User: The target is a cerebellin-1-like protein from the snail Biomphalaria.

Target sequence: MWTVGLFCLLFCSLSATTAQEECVDESAVISSVGITNIRVVQQGQILKYQKINANLGNGYDSNTGIFTAPRAGVYTVYLNGRSQKDKELYMALYLNNNKQRIMTIFTSVNNKHGRTNNSATLKLNKGDRLYVKAERDSYLWAEEDNTFNSMTIQRVAFS

Starting 64-residue minibinder: MIKLFEQFKGKYPKGEGGFLEFVQKNASFLAKKLEELNANFITIEPDDDDDDDTSTAYIKIYKD

Backbone model:
């Protein structure tokens, strides 16, 4: 198309950088991760979700347990936790080095596996770090075929 | 200091994927509220499990 070709020529000197930036900044961001083999997380330790169900944008590092926001935006974080019978689970979501806990999940029930979940919506800058820490020794119900203990982090698409 | 600014109750269907689906359906709305109120974060926190056919969640807005 002639107008497209002419537009590209006029755009080359000033707009090439802009076109490159737009192409880099468009991908979906979602990390959906779970734990299948870890049964105890000690107080103060970062939970490392080893099972990767999705990691579009590559923000989650299963070796460190840290999600690093690949793009600025508003994110939703969903936590789901299941405890071993008669055991507690107490975990919190943190941002960067802030002492403020964003949200917690907690269960301490008898004669059954506990269930707890929570979600948070917050604005992140590129490079912001999210991670989950055990606030006390936490006893996870984990099975190979199920991700009872999971986290989903998703950048919200505006409409 | 970040404090609880507002909270609301909502209901969602109990069952497979109910809470996660509720979170996802409300994500765009909460994102707009976050920016409108200049809030630090918003949580959706389910109530204790009184499993009838619906469950209650609290939507809590935290702001400086």
């Amino acid at each position: 198309m002639w107008t497209v070709g002419l537009f590209c020529l006029l755009f080359c000197s000033l707009s090439a950088t802009t076109a490159q930036e737009e192409c880099v900044d468009e991908s979906a961001v979602i990390s959906s991760v779970g734990i299948t083999n870890i049964r105890v997380v000690q107080q103060g330790q970062i939970l490392k979700y080893q099972k990767i169900n999705a990691n579009l944008g590559n923000g989650y590092d299963s070796n460190t347990g840290i999600f690093t926001a690949p793009r600025a935006g508003v994110y939703t974080v969903y936590l789901n936790g299941r405890s071993q019978k008669d055991k507690e689970l107490y975990m919190a979501l943190y941002l960067n080095n802030n002492k403020q806990r964003i949200m917690t999940i907690f269960t301490s029930v008898n004669n059954k596996h506990g269930r707890t979940n929570n979600s948070a919506t917050l604005k992140l800058n590129k490079g912001d770090r999210l991670y989950v820490k055990a606030e006390r020794d936490s006893y996870l119900w984990a099975e190979e075929d199920n991700t009872f203990n999971s986290m989903t982090i998703q950048r919200v698409a505006f409409s | 200091m970040i404090k609880l600014f507002e909270q609301f109750k909502g209901k969602y269907p109990k069952g497979e994927g109910g809470f996660l689906e509720f979170v996802q359906k409300n994500a765009s709305f909460l994102a707009k509220k976050l920016e409108e109120l200049n809030a630090n974060f918003i949580t959706i926190e389910p109530d204790d499990d009184d499993d009838d056919d619906t469950s209650t969640a609290y939507i809590k807005i935290y702001k400086d």

Where does the binder sit?

Advisor: It lies across several target strands. Its second strand pairs with target S119 and T121, while its first helix covers target V74, Y78 and V156. All structures and binding effects here are computed, not measured.

User: Binder T43 rests against target A120, and binder E45 against target N118. Does T43→W/E45→L improve affinity?

Advisor: No, predicted affinity drops sharply, so the starting design remains our template, the best so far. No reliable pose emerges. Tryptophan may crowd the paired strands, though either substitution could be responsible.

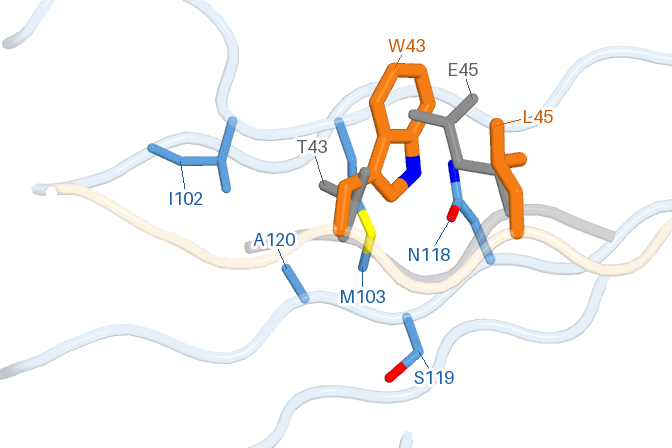
T43→W/E45→L near target N118 and A120, with old side chains gray, new ones orange and target residues blue. Here and below, any dashes link polar atoms that lie close in one sampled model; the text goes by what most predictions agree on, which may be fewer bonds.

User: Binder L34 touches target V74, L122 and K123, E35 grazes target V74, and F41 meets target Q100, I102 and L122. Is binding diminished by L34→G/E35→T/F41→K?

Advisor: Yes, greatly diminished in the prediction, with no dependable placement. Losing two large hydrophobic side chains probably strips away important packing.

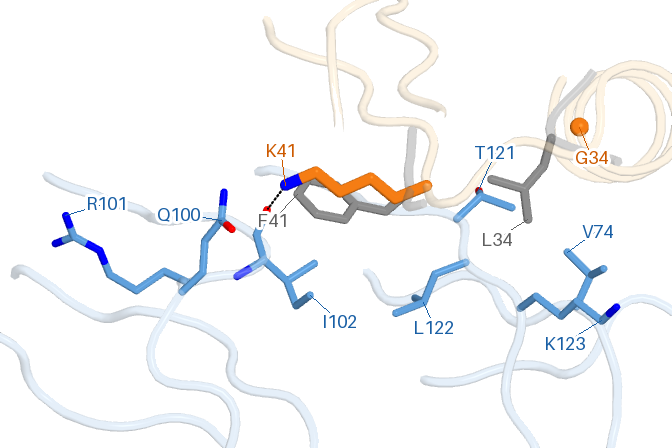
F41→K and L34→G near target V74, I102 and L122.

User: How does I2→V/A31→K/L34→I/I44→F affect the favorability of binding? I2 meets target Q100, A31 and L34 share target V74, and I44 pairs with target S119.

Advisor: Computed favorability falls steeply. I34 trades leucine's contacts for target T121, and F44 loses a hydrogen bond to target S119, although V2 and K31 keep their partners. The new shapes may fit poorly.

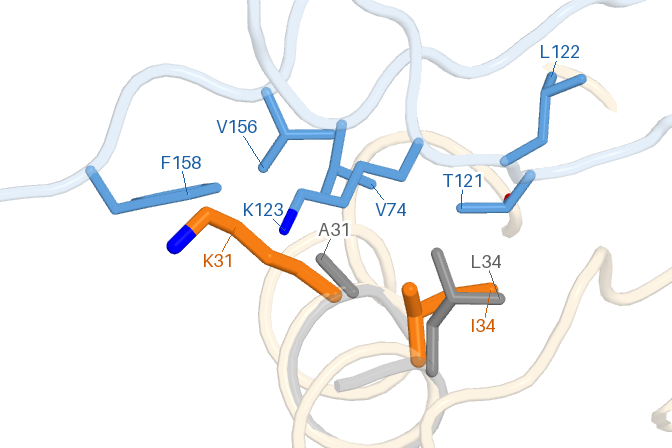
L34→I and A31→K near target V74, T121 and V156.

User: Binder L30 leans on target T121, and N40 skims target L122. Is binding preserved, improved or reduced following L30→M/N40→K?

Advisor: Predicted binding is reduced. M30 still meets target T121, and K40 only brushes target L122 and K123, so the contacts don't explain the loss.

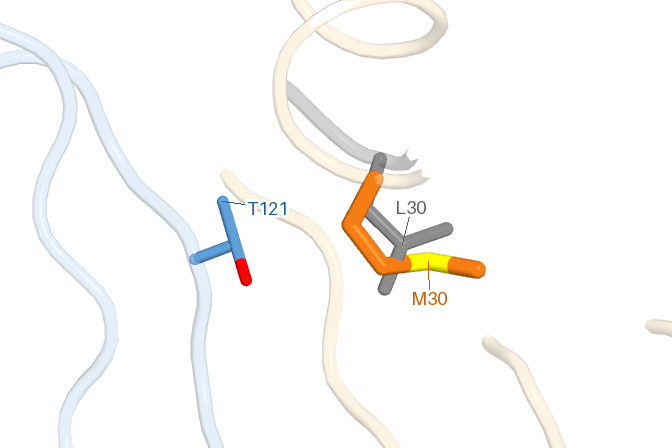
L30→M beside target T121.

User: Binder I42 pairs backbones with target T121, and E45 touches target N118. Does I42→R/E45→D improve affinity?

Advisor: No, modelled affinity drops heavily, and the pose is uncertain. Both replacements favor strands less than the originals, which might unsettle the pairing.

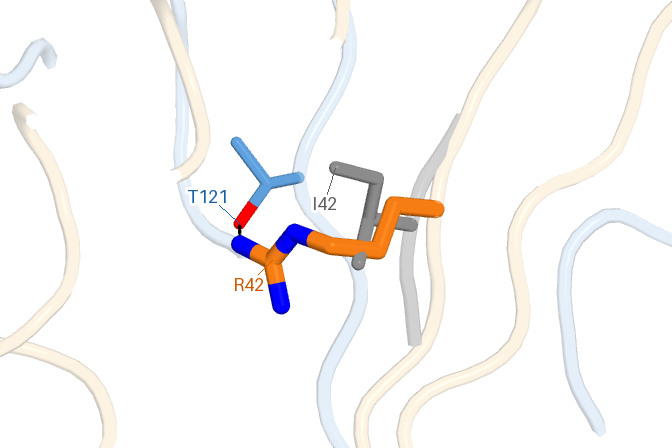
I42→R beside target T121.

User: Is binding diminished by E35→L/P46→E/D47→L/D48→I? E35 grazes target V74, P46 rests on target N117, and the loop aspartates make no lasting contact.

Advisor: No, predicted binding is enhanced, and this becomes the template. L35 packs against target V74 and F158. E46 forms a salt bridge with target R115 and hydrogen bonds with target N117, including between backbones. I48 only brushes target R115, and L47 stays clear. Replacing proline frees a backbone NH, plausibly extending the pairing, but this round isolates no substitution.

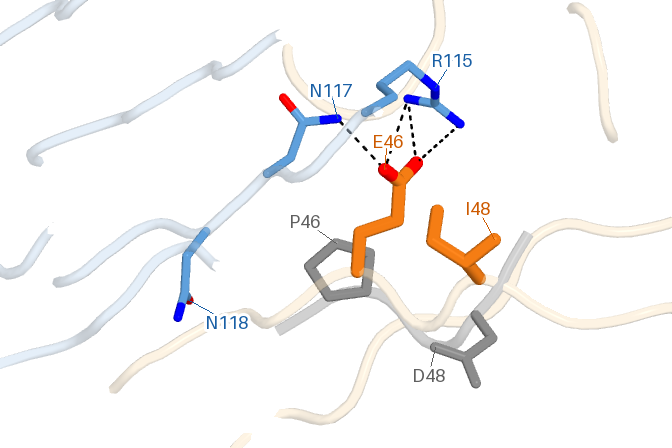
P46→E and D48→I near target R115 and N117.

User: Binder I42 pairs with target T121, and E46 now holds target R115 and N117. How does I42→M/E46→D affect favorability?

Advisor: It is predicted to go far down. M42 keeps the pairing, but D46 loses the salt bridge and the backbone pairing with target N117. Aspartate may be too short, though methionine could also contribute.

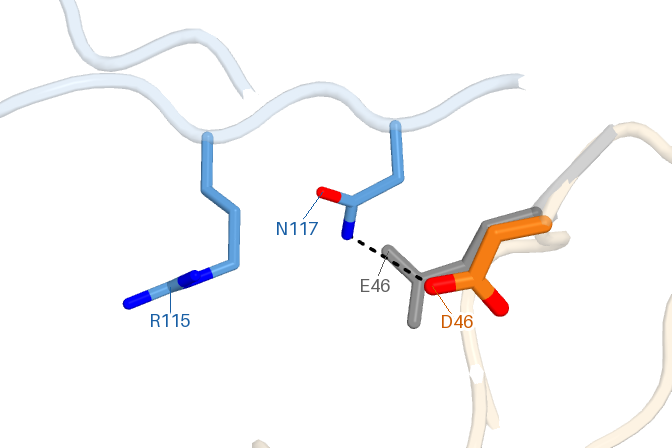
E46→D near target R115 and N117.

User: Binder L20 touches target Y78, while S28 skims target V156, A157 and F158. Is binding preserved, improved or reduced following L20→F/S28→E?

Advisor: Improved in the model, and both substitutions join the template. F20 stays on target Y78, while E28 lies against target F158 and hydrogen bonds to target S159. Binder Q24 also gains a bond to target Q154. Aromatic packing, glutamate's longer reach or both may help.

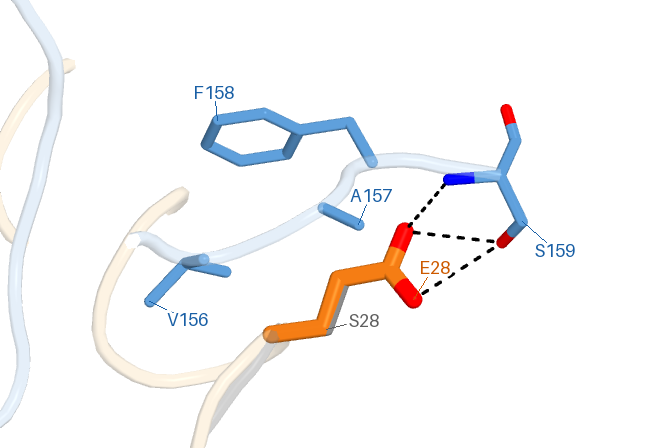
S28→E near target F158 and S159.

User: Does F20→Y/E28→S/I44→V improve affinity? F20 meets target Y78, E28 holds target F158 and S159, and I44 pairs with target S119.

Advisor: No, expected affinity is about steady, and the template stays. Y20 and V44 keep their partners. S28 loses the bonds to target S159, while binder V23 and Q24 gain contacts with target Y78. Either these changes offset each other or the lost bonds matter little.

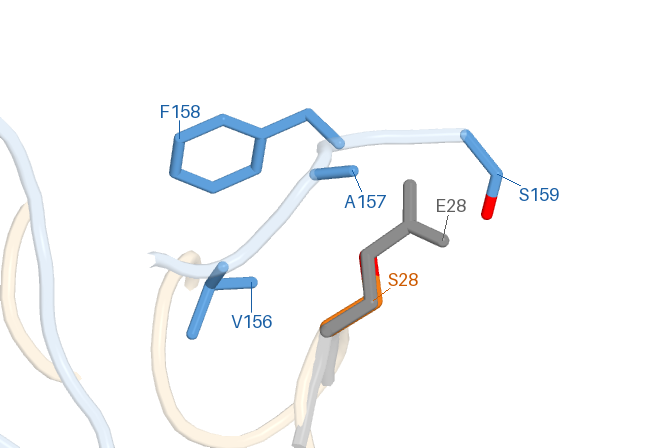
E28→S near target F158 and S159.

User: Is binding diminished by E28→D/L30→E/L34→R/I42→R? E28 holds target S159, L30 grazes target T121, L34 sits among target V74 and T121 to K123, and I42 pairs with target T121.

Advisor: Yes, predicted binding is severely diminished, without a trustworthy pose. Putting charges at three hydrophobic positions probably disrupts the interface or the binder's own fold.

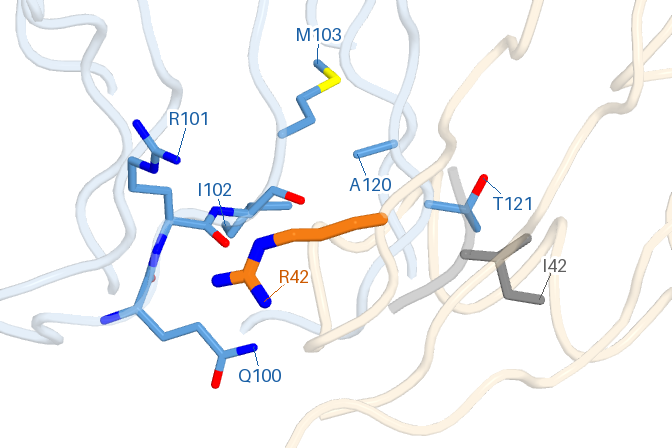
I42→R near target I102 and T121, with the variant laid onto the template's pose.

User: Binder F20 lies against target Y78, while N38 and Y62 have no lasting target contact. How does F20→Y/N38→G/Y62→W affect favorability?

Advisor: Computed favorability is essentially unaffected, so the template stands. Y20 still meets target Y78, and G38 and W62 remain off the interface. Position 20 seems to accept either ring.

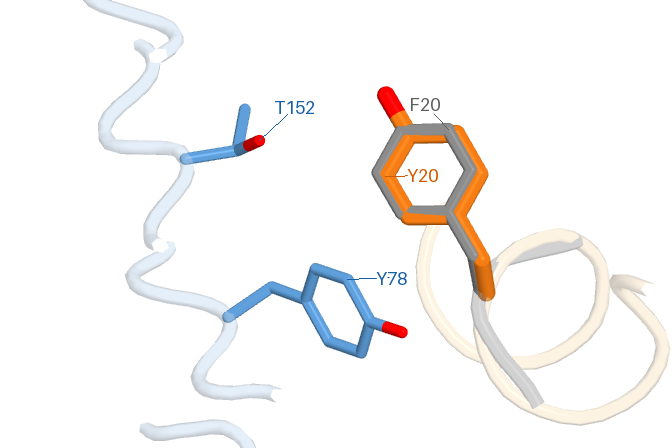
F20→Y near target Y78 and T152.

User: Binder F19 covers target Y78 and N117 to S119, and A27 brushes target T76 and V156. Is binding preserved, improved or reduced following F19→Y/A27→P?

Advisor: Greatly reduced, by prediction. Y19 has no stable target contact, and binder F20, V23 and Q24 lose contacts too. Proline may distort the helix, or the added hydroxyl may not suit a buried position.

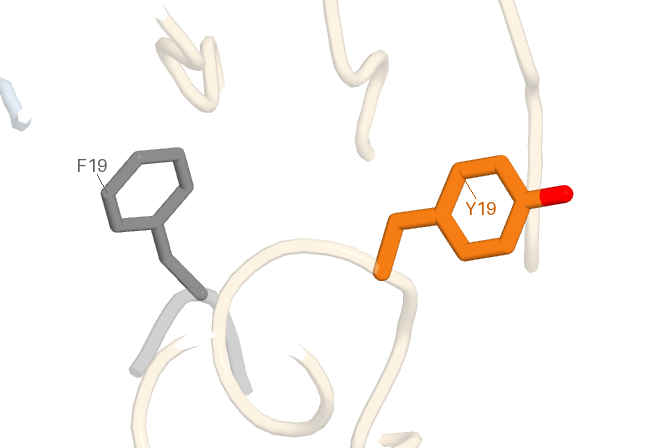
F19→Y, with the old binder laid onto the new pose.

User: Binder G18 makes no regular target contact, F41 touches target I102, and I44 pairs with target S119. Does G18→A/F41→Y/I44→V improve affinity?

Advisor: Yes, predicted affinity improves, and all three carry forward. Y41 stays on target I102, V44 adds a hydrogen bond to target S119, and binder V23 and Q24 engage target Y78. A18 stays off the target but may stabilize the helix. V44 also appears in an earlier neutral round, so the credit is uncertain.

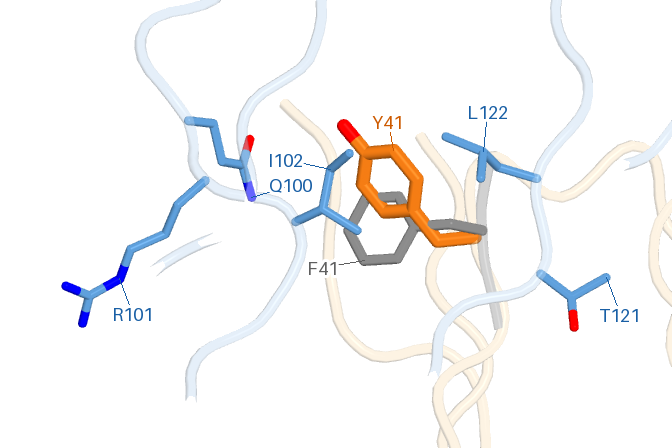
F41→Y near target Q100, I102 and L122.

User: Binder M1, G15 and E21 have no persistent target contacts. Is binding diminished by M1→G/G15→E/E21→Q?

Advisor: No, modelled binding is about the same, and the template is unchanged. Only E15 reaches the target, grazing its R115, so these positions appear peripheral.

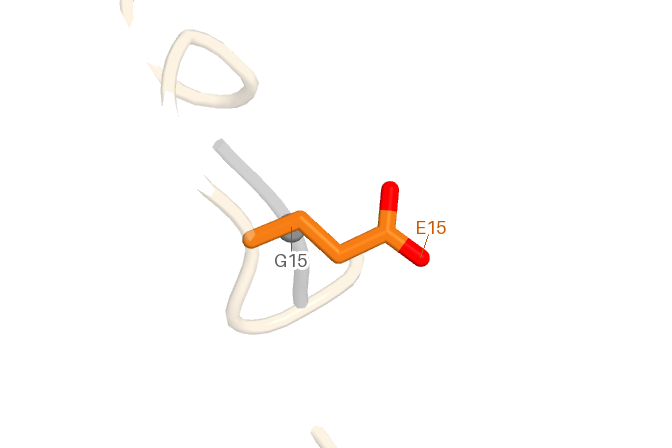
G15→E in a binder loop.

User: Binder F20 meets target Y78 and T152, Y41 meets target I102, and E45 meets target N118. How does F20→I/Y41→G/E45→D affect favorability?

Advisor: Predicted favorability plunges, and no convincing pose forms. Removing two rings likely costs packing, and glycine and aspartate may loosen the strand.

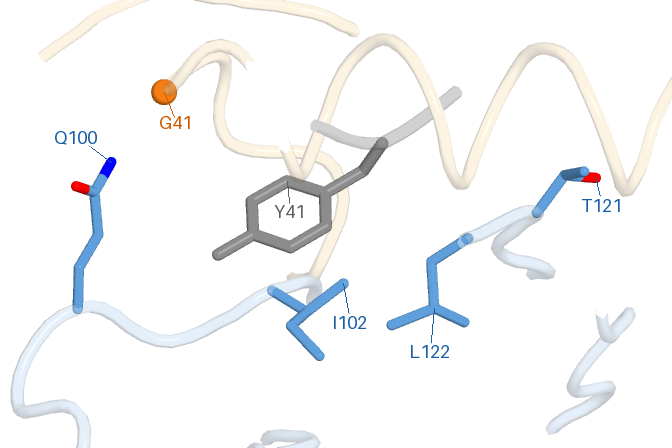
Y41→G near target I102 and L122, with the variant laid onto the template's pose.

User: Is binding preserved, improved or reduced following F19→E/I42→V/E45→R/E46→A? F19 covers target N117 to S119, I42 pairs with target T121, E45 touches target N118, and E46 holds target R115 and N117.

Advisor: Expected binding is much reduced. V42 and R45 keep their partners, but E19 retains only target N117, and A46 loses its salt bridge and hydrogen bonds. Binder V23 and Q24 also leave target Y78. The missing ring and salt bridge are plausible causes.

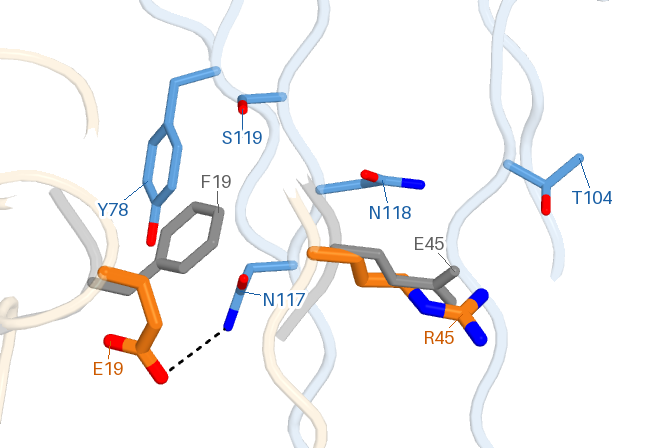
F19→E and E45→R near target N117, N118 and S119.

User: Which design is best overall?

Advisor: The template from round 13, which is predicted to bind far better than the start. It carries G18→A/L20→F/S28→E/E35→L/F41→Y/I44→V/P46→E/D47→L/D48→I.

Final sequence: MIKLFEQFKGKYPKGEGAFFEFVQKNAEFLAKKLLELNANYITVEELIDDDDDTSTAYIKIYKD

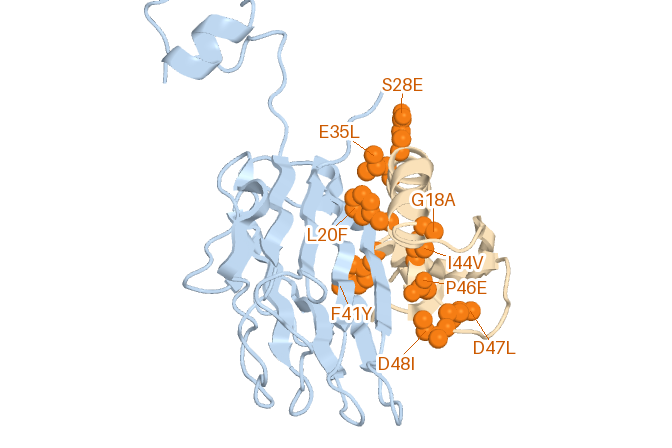
The final complex, with the target pale blue, the binder pale orange and side chains that differ from the start as orange spheres.

User: What does this target want from a binder?

Advisor: The predictions favor a paired strand beside a closely packed helix, though substitutions come in groups, so individual preferences are inferences.

On the strand, binder I42, V44 and E46 pair with target T121, S119 and N117, and glutamate at 46 is long enough to reach target R115. An aromatic residue at binder 41 covers target I102, while binder T43 and E45 rest on target A120 and N118.

On the helix, the predictions favor F19 over target N117 to S119, a ring at 20 against target Y78, and small A31 with leucines at 34 and 35 around target V74. Binder E28 reaches target S159 but may be dispensable.

They disfavor variants with charges at binder 19, 31, 34, 41 or 42, glycine at packing positions, proline within the helix, bulky rings at 43 or 44, or a shorter side chain at 46.